# Mutating a helical minibinder against a Vibrionaceae carrier protein

A serine in an Asp-Ser-Leu motif marks one edge of a largely hydrophobic site, bordered by acidic residues, on a carrier domain-containing protein from Vibrionaceae. A 78-residue minibinder meets this site with its first and third helices.

Target sequence: MFSVIVEIISKIKNDPSLIKIATPESHLIEDLNLDSLDIIDFLLELEVAFDLKFDFDKIDFSMMESIHALQAFIEQEKERSATA

Starting binder: SPEELEREELIRKIFFIFSLIKNLVLKLGSISDEIAEKVEEFGKMVESIEDLSMEELEELYAGMQPVMKILFEAARAQ

Modelled complex:
Amino acid sequence: MFSVIVEIISKIKNDPSLIKIATPESHLIEDLNLDSLDIIDFLLELEVAFDLKFDFDKIDFSMMESIHALQAFIEQEKERSATA
Amino acid sequence: SPEELEREELIRKIFFIFSLIKNLVLKLGSISDEIAEKVEEFGKMVESIEDLSMEELEELYAGMQPVMKILFEAARAQ
Repeated sequence: MFSVIVEIISKIKNDPSLIKIATPESHLIEDLNLDSLDIIDFLLELEVAFDLKFDFDKIDFSMMESIHALQAFIEQEKERSATA
Repeated sequence: SPEELEREELIRKIFFIFSLIKNLVLKLGSISDEIAEKVEEFGKMVESIEDLSMEELEELYAGMQPVMKILFEAARAQ
């Protein structure tokens, strides 16, 4: 899932070097330069890539502070949608 | 001070969510008059954000959340 997230960011920024630079600790805005328009496209791409619908009532925007935090949130969403 | 840090954090959250709202409006191209009025009012409050009390900041942020949800849901449908 890390590589899929970084590929989406790289595509949105049109910057293939991000694939080699990004780490789990990278801050999406400060380190990877996602601006506010990029973030809309990013969230929509994440929903498509991971088959998710984000619930903005429950989203802590601190999940944008690192790729690791974002991965943890996506894993919770995938786990919640899994059938028991 | 803890109070100043809490206020700065809320202001950053407000700037973030309002920037998303503005970009969603641009992406959608057309929104209801009711939503447009709310977004305009948010912009006026953000312009004078340093004059807002902590209570007013919390009310502003709380008012932005349902607008963001409506706009994002509309963007999903495209």

Structures and binding changes alike come from computational prediction, not measurement. Each round mutates the binder and compares it with the reference, the best design so far.

## Round 1: Tyr61 to Ala, Lys69 to Glu

These helix 3 mutations are predicted to leave binding about the same. Binder Tyr61 only grazes target Phe61, while Lys69 forms a salt bridge with target Asp57. Neither replacement holds a steady contact, so both interactions appear dispensable in the starting design, which remains the reference.

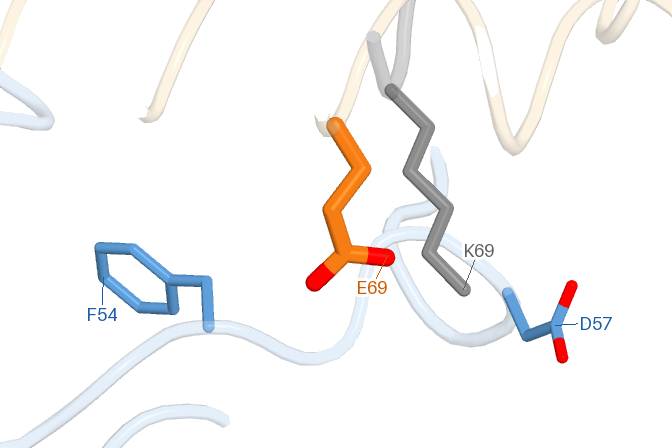
Lys69 to Glu near target Phe54 and Asp57, with the old side chain gray, the new one orange and target residues blue. In every panel, a dashed line is a polar contact in that particular model; the text follows the consensus of the predictions, so the two can differ.

## Round 2: Leu20 to Phe, Asn23 to Ser

This helix 1 pair is computed to be neutral and is not kept. Phe20 retains leucine's contacts with target Ile39 and Ile40 and adds Leu43. Ser23 loses asparagine's hydrogen bonds to target Ser36, although binder Ser19 supplies one. Gains and losses may cancel.

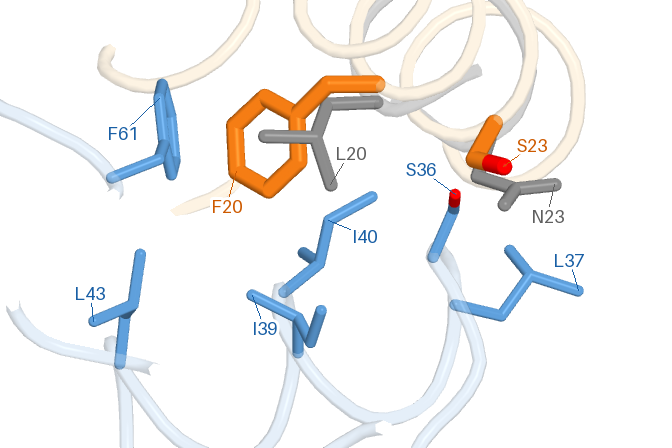
Leu20 to Phe and Asn23 to Ser beside target Ser36, Leu37, Ile39, Ile40 and Leu43.

## Round 3: Leu24 to Phe

The mutation is predicted to weaken binding and is dropped. Leu24, in helix 1, rests against target Ile40. The variant cannot be placed reliably on the target, so crowding by the larger ring is only a guess.

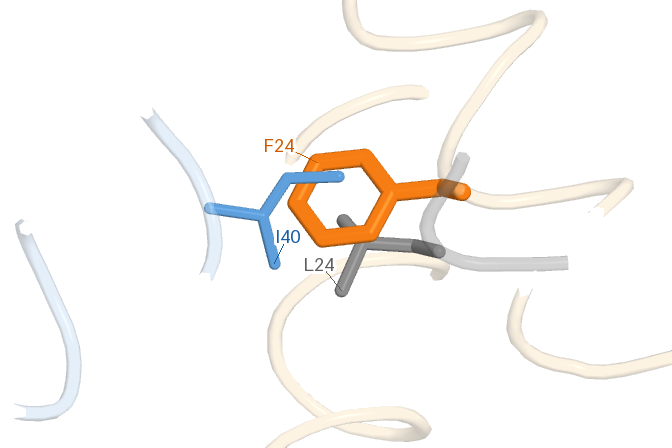
Leu24 to Phe beside target Ile40.

## Round 4: Met68 to Gly

This helix 3 mutation is predicted to strengthen binding greatly. Methionine lies against target Phe56, which glycine hardly reaches. However, binder Ile17 and Leu20 now contact that ring, and Lys13 meets target Asp60, although Lys69 loses its salt bridge.

Glycine usually destabilizes a helix, but removing the side chain here probably makes room for Phe56 to settle against helix 1. The variant becomes the reference.

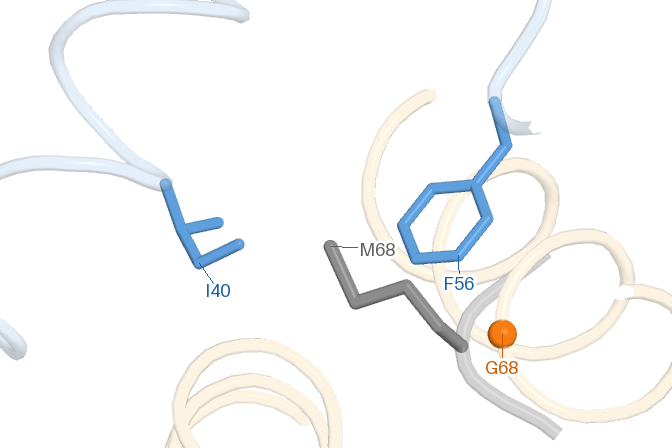
Met68 to Gly near target Ile40 and Phe56.

## Round 5: Glu9 to Met, Gly68 to Pro

Together these are computed to be strongly unfavorable and are discarded. Glu9 in helix 1 and Gly68 only brush target Phe61 and Phe56, respectively, and the variant yields no trustworthy complex. Proline, lacking a backbone amide hydrogen, may disrupt helix 3, though its effect is not isolated.

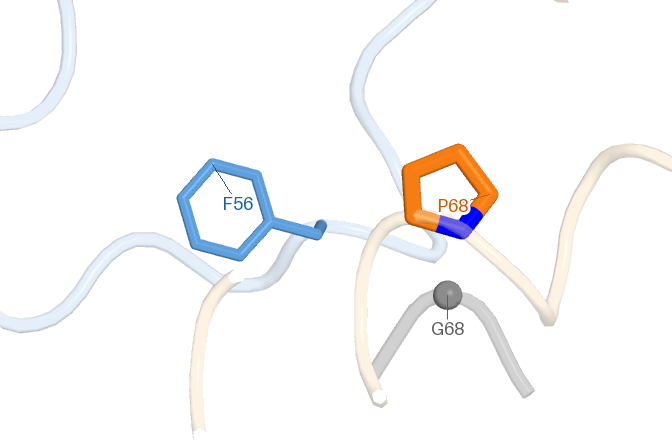
Gly68 to Pro beside target Phe56.

## Round 6: Arg76 to Met

Binding is predicted to weaken sharply, so arginine stays. From helix 3, Arg76 contacts target Leu44 and Lys53, forms a salt bridge with Glu47 and hydrogen-bonds to the Phe54 backbone. Methionine can supply neither polar interaction, which may explain why its binding position is uncertain.

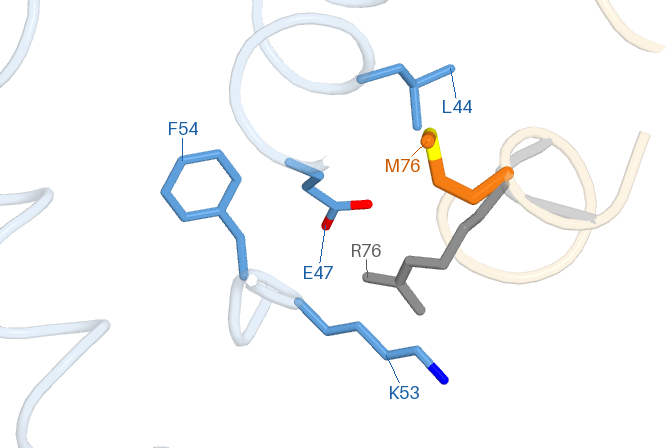
Arg76 to Met, laid onto the earlier design's pose, near target Leu44, Glu47, Lys53 and Phe54.

## Round 7: Arg12 to Leu, Leu24 to Phe

This helix 1 combination is computed to be unfavorable and is set aside. Leu12 touches target Phe61 as arginine does. Phe24 keeps target Ile40 and reaches Phe56, but binder Leu20 loses Phe56 and Phe72 loses target Leu43. As round 3 also hints, a ring at position 24 may displace its neighbors.

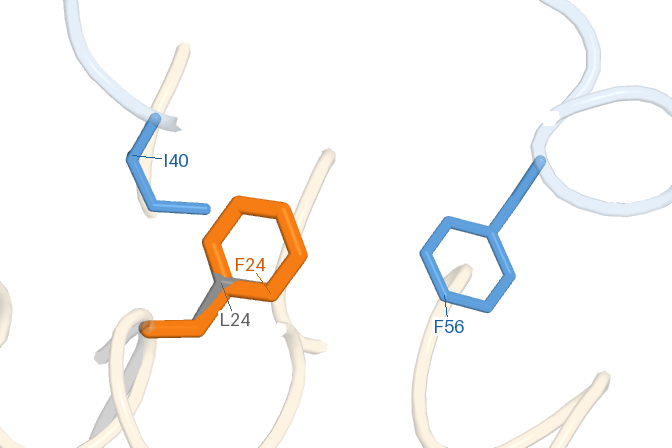
Leu24 to Phe with target Ile40 and Phe56.

## Round 8: Phe16 to Tyr, Gln65 to Leu

The pair is predicted to weaken binding and is not adopted. In helix 1, Tyr16 keeps phenylalanine's contacts with target Asp60 and Phe61 but loses Ile39, perhaps because a hydroxyl suits that nonpolar spot poorly. In helix 3, Leu65 mostly gives up glutamine's contact with target Asp57. Either could be responsible.

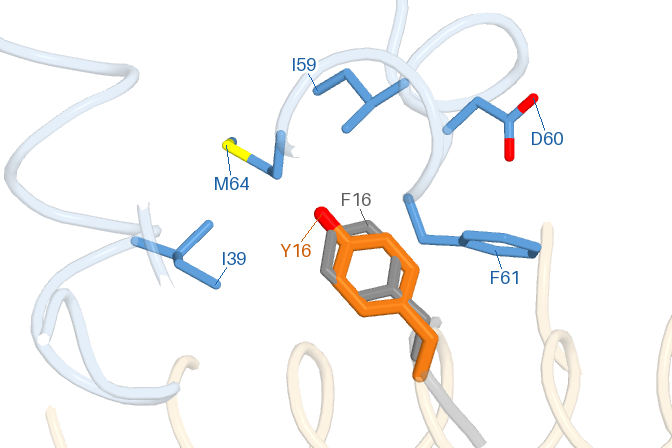
Phe16 to Tyr among target Ile39, Ile59, Asp60, Phe61 and Met64.

## Round 9: Gly68 to Ile

A large weakening of binding is predicted, so glycine stays. Ile68 contacts target Phe56 directly, while binder Ile17 and Leu20 both lose it. This mirrors round 4 and supports the inference that bulk at position 68 keeps the ring from helix 1.

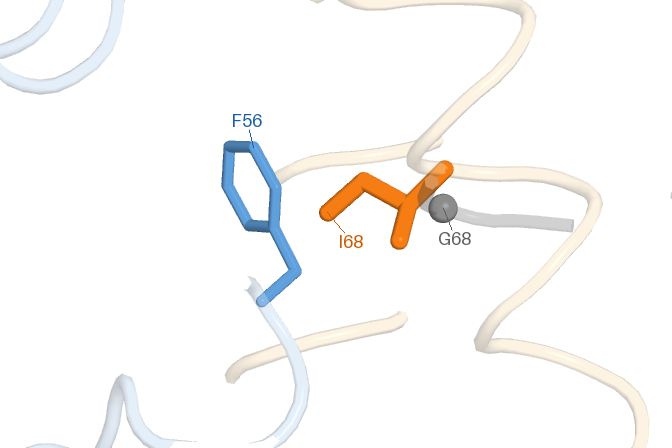
Gly68 to Ile beside target Phe56.

## Round 10: Phe72 to Lys

This helix 3 mutation is computed to be highly unfavorable and is dropped. Phe72 spans target Leu43, Leu44, Glu47 and Phe56. No dependable arrangement emerges with lysine, which could in principle pair with Glu47 but probably cannot replace the ring's broad nonpolar surface.

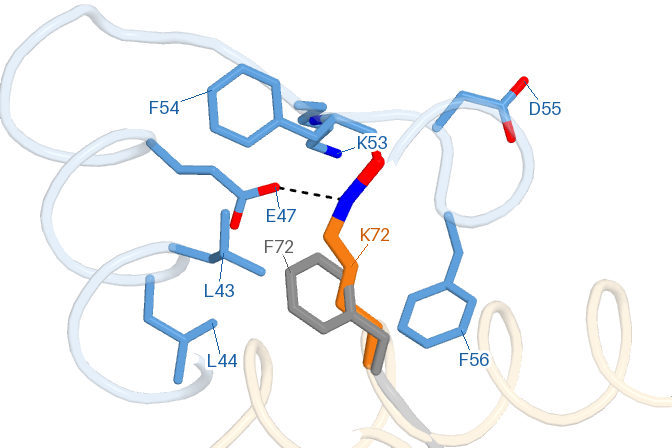
Phe72 to Lys among target Leu43, Leu44, Glu47 and Phe56.

## Round 11: Ala75 to Ile

Predicted binding hardly changes, and the reference stands. In helix 3, Ile75 makes fuller contact with target Leu44 than alanine does, but binder Arg76 loses that residue. New salt bridges from Lys69 to target Asp55 and Asp57 bring no evident net gain.

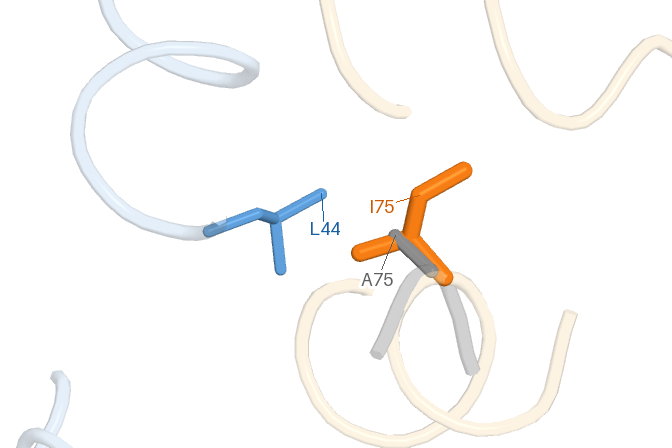
Ala75 to Ile beside target Leu44.

## Round 12: Leu20 to Ile, Gln65 to Val

These mutations are predicted to weaken binding and are not kept. Ile20 retains target Ile40 and Phe56 but loses Ile39, while Val65 still meets target Asp57. Branching nearer the backbone may limit reach at position 20, though valine could also contribute.

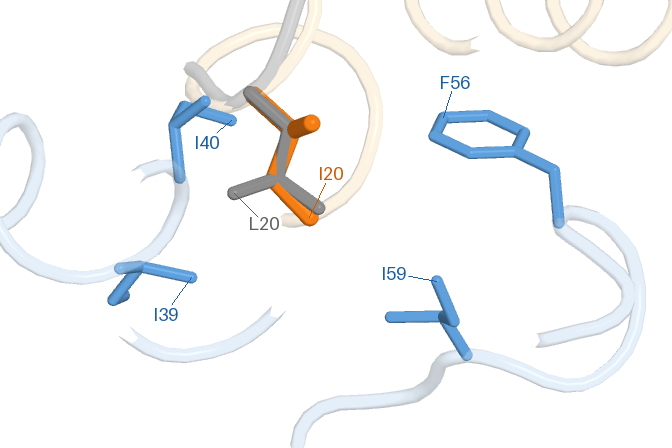
Leu20 to Ile near target Ile39, Ile40 and Phe56.

## Round 13: Leu20 to Val, Gln65 to Arg

The computed effect is strongly unfavorable, and the reference holds. Val20 loses both target Ile39 and Ile40, keeping only Phe56. Arg65 merely skims target Asp57 despite their opposite charges. The result fits a need for reach at position 20, but position 65 again changes too.

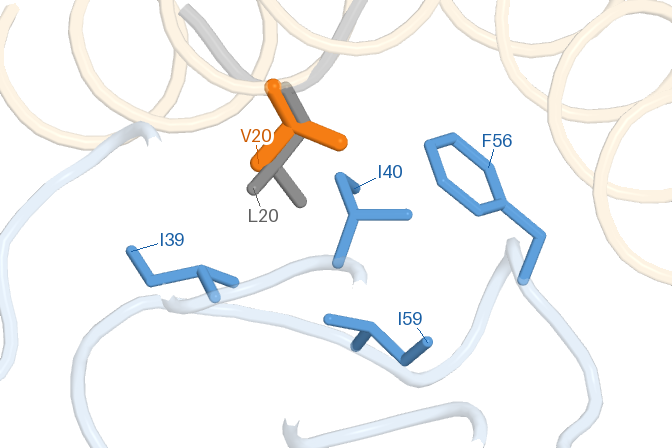
Leu20 to Val near target Ile39, Ile40 and Phe56.

## Round 14: Glu9 to Asp, Phe16 to Leu

Binding is predicted to weaken greatly, so neither is retained. Asp9 loses only a glancing contact with target Phe61. Leu16 trades phenylalanine's packing against target Ile39, Asp60 and Phe61 for faint contacts, and binder Lys13 loses Asp60. The missing ring is the likelier cause.

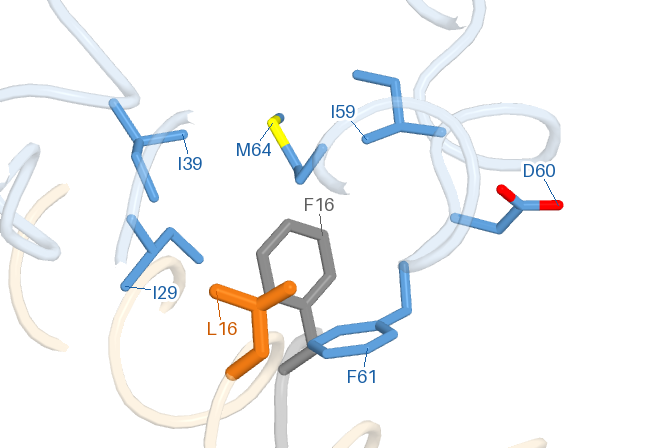
Phe16 to Leu among target Ile29, Ile39, Asp60 and Phe61.

## Round 15: Arg12 to Lys, Lys13 to Gly

This helix 1 pair is computed to be neutral and is not carried forward. Lys12 preserves contact with target Phe61. Gly13 loses target Asp60 and most contact with Phe61, suggesting that these interactions contribute little.

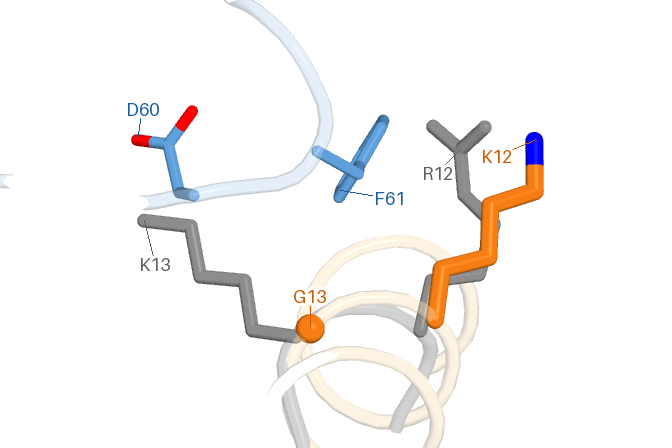
Arg12 to Lys and Lys13 to Gly near target Asp60 and Phe61.

## Round 16: Lys69 to Arg, Phe72 to Tyr

Together these are predicted to strengthen binding, and they enter the reference. Where lysine only grazes target Phe56, Arg69 lies against it and forms a salt bridge with Asp57. Tyr72 preserves phenylalanine's contacts and adds a hydrogen bond to target Glu47. Both plausibly suit a nonpolar patch with an acidic rim, but their contributions cannot be separated.

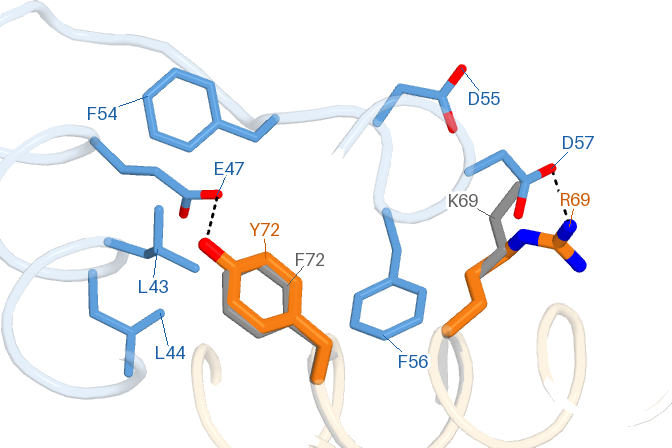
Lys69 to Arg and Phe72 to Tyr with target Leu43, Leu44, Glu47, Phe56 and Asp57.

## Round 17: Lys13 to Gly

Alone, this mutation has no appreciable predicted effect on binding, and lysine stays. Contact with target Asp60 again disappears and that with Phe61 fades, reinforcing the view that position 13 is peripheral.

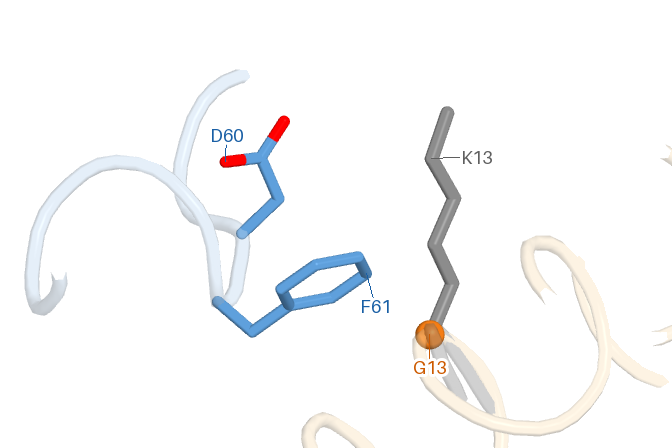
Lys13 to Gly near target Asp60 and Phe61.

## Round 18: Asn23 to Ala, Leu26 to Ile

This helix 1 pair is computed to be favorable and is kept. Ala23 gives up a hydrogen bond to the target Ser36 backbone but nestles against Ser36 and Leu37. Ile26 contacts target Leu37 more fully than leucine does, while binder Leu20 gains target Ser36 and loses Phe56. Closer packing may outweigh the lost bond, though neither mutation is tested alone.

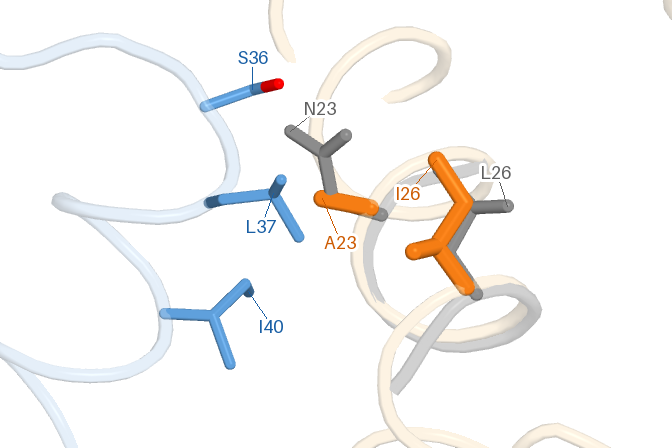
Asn23 to Ala and Leu26 to Ile near target Ser36, Leu37 and Ile40.

## The resulting design

The best design combines Asn23 to Ala, Leu26 to Ile, Met68 to Gly, Lys69 to Arg and Phe72 to Tyr. Its interface is confidently modelled, and it is predicted to bind much more strongly than the starting design.

Final binder: SPEELEREELIRKIFFIFSLIKALVIKLGSISDEIAEKVEEFGKMVESIEDLSMEELEELYAGMQPVGRILYEAARAQ

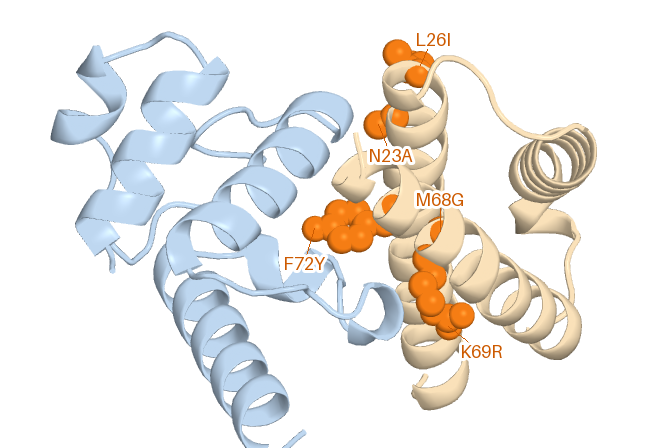
The final complex, with the target pale blue, the binder pale orange and side chains that differ from the start as orange spheres.

## What this target wants from a binder

The predictions favor room around target Phe56, with glycine at binder position 68. On helix 3, they favor an aromatic ring at 72 over target Leu43 and Leu44, and arginine at 76 for target Glu47 and the Phe54 backbone. Tyr72 and Arg69 are favored as a pair, engaging the acidic rim.

On helix 1, they favor Phe16 against target Phe61, leucines at 20 and 24 against target Ile40, and Ala23 together with Ile26 against target Leu37. Binder positions 13 and 75 appear tolerant.

They argue against bulk at 68, a ring at 24, lysine at 72 and methionine at 76. Less certainly, because the evidence comes from paired mutations, they also disfavor proline at 68, leucine or tyrosine at 16, and isoleucine or valine at 20.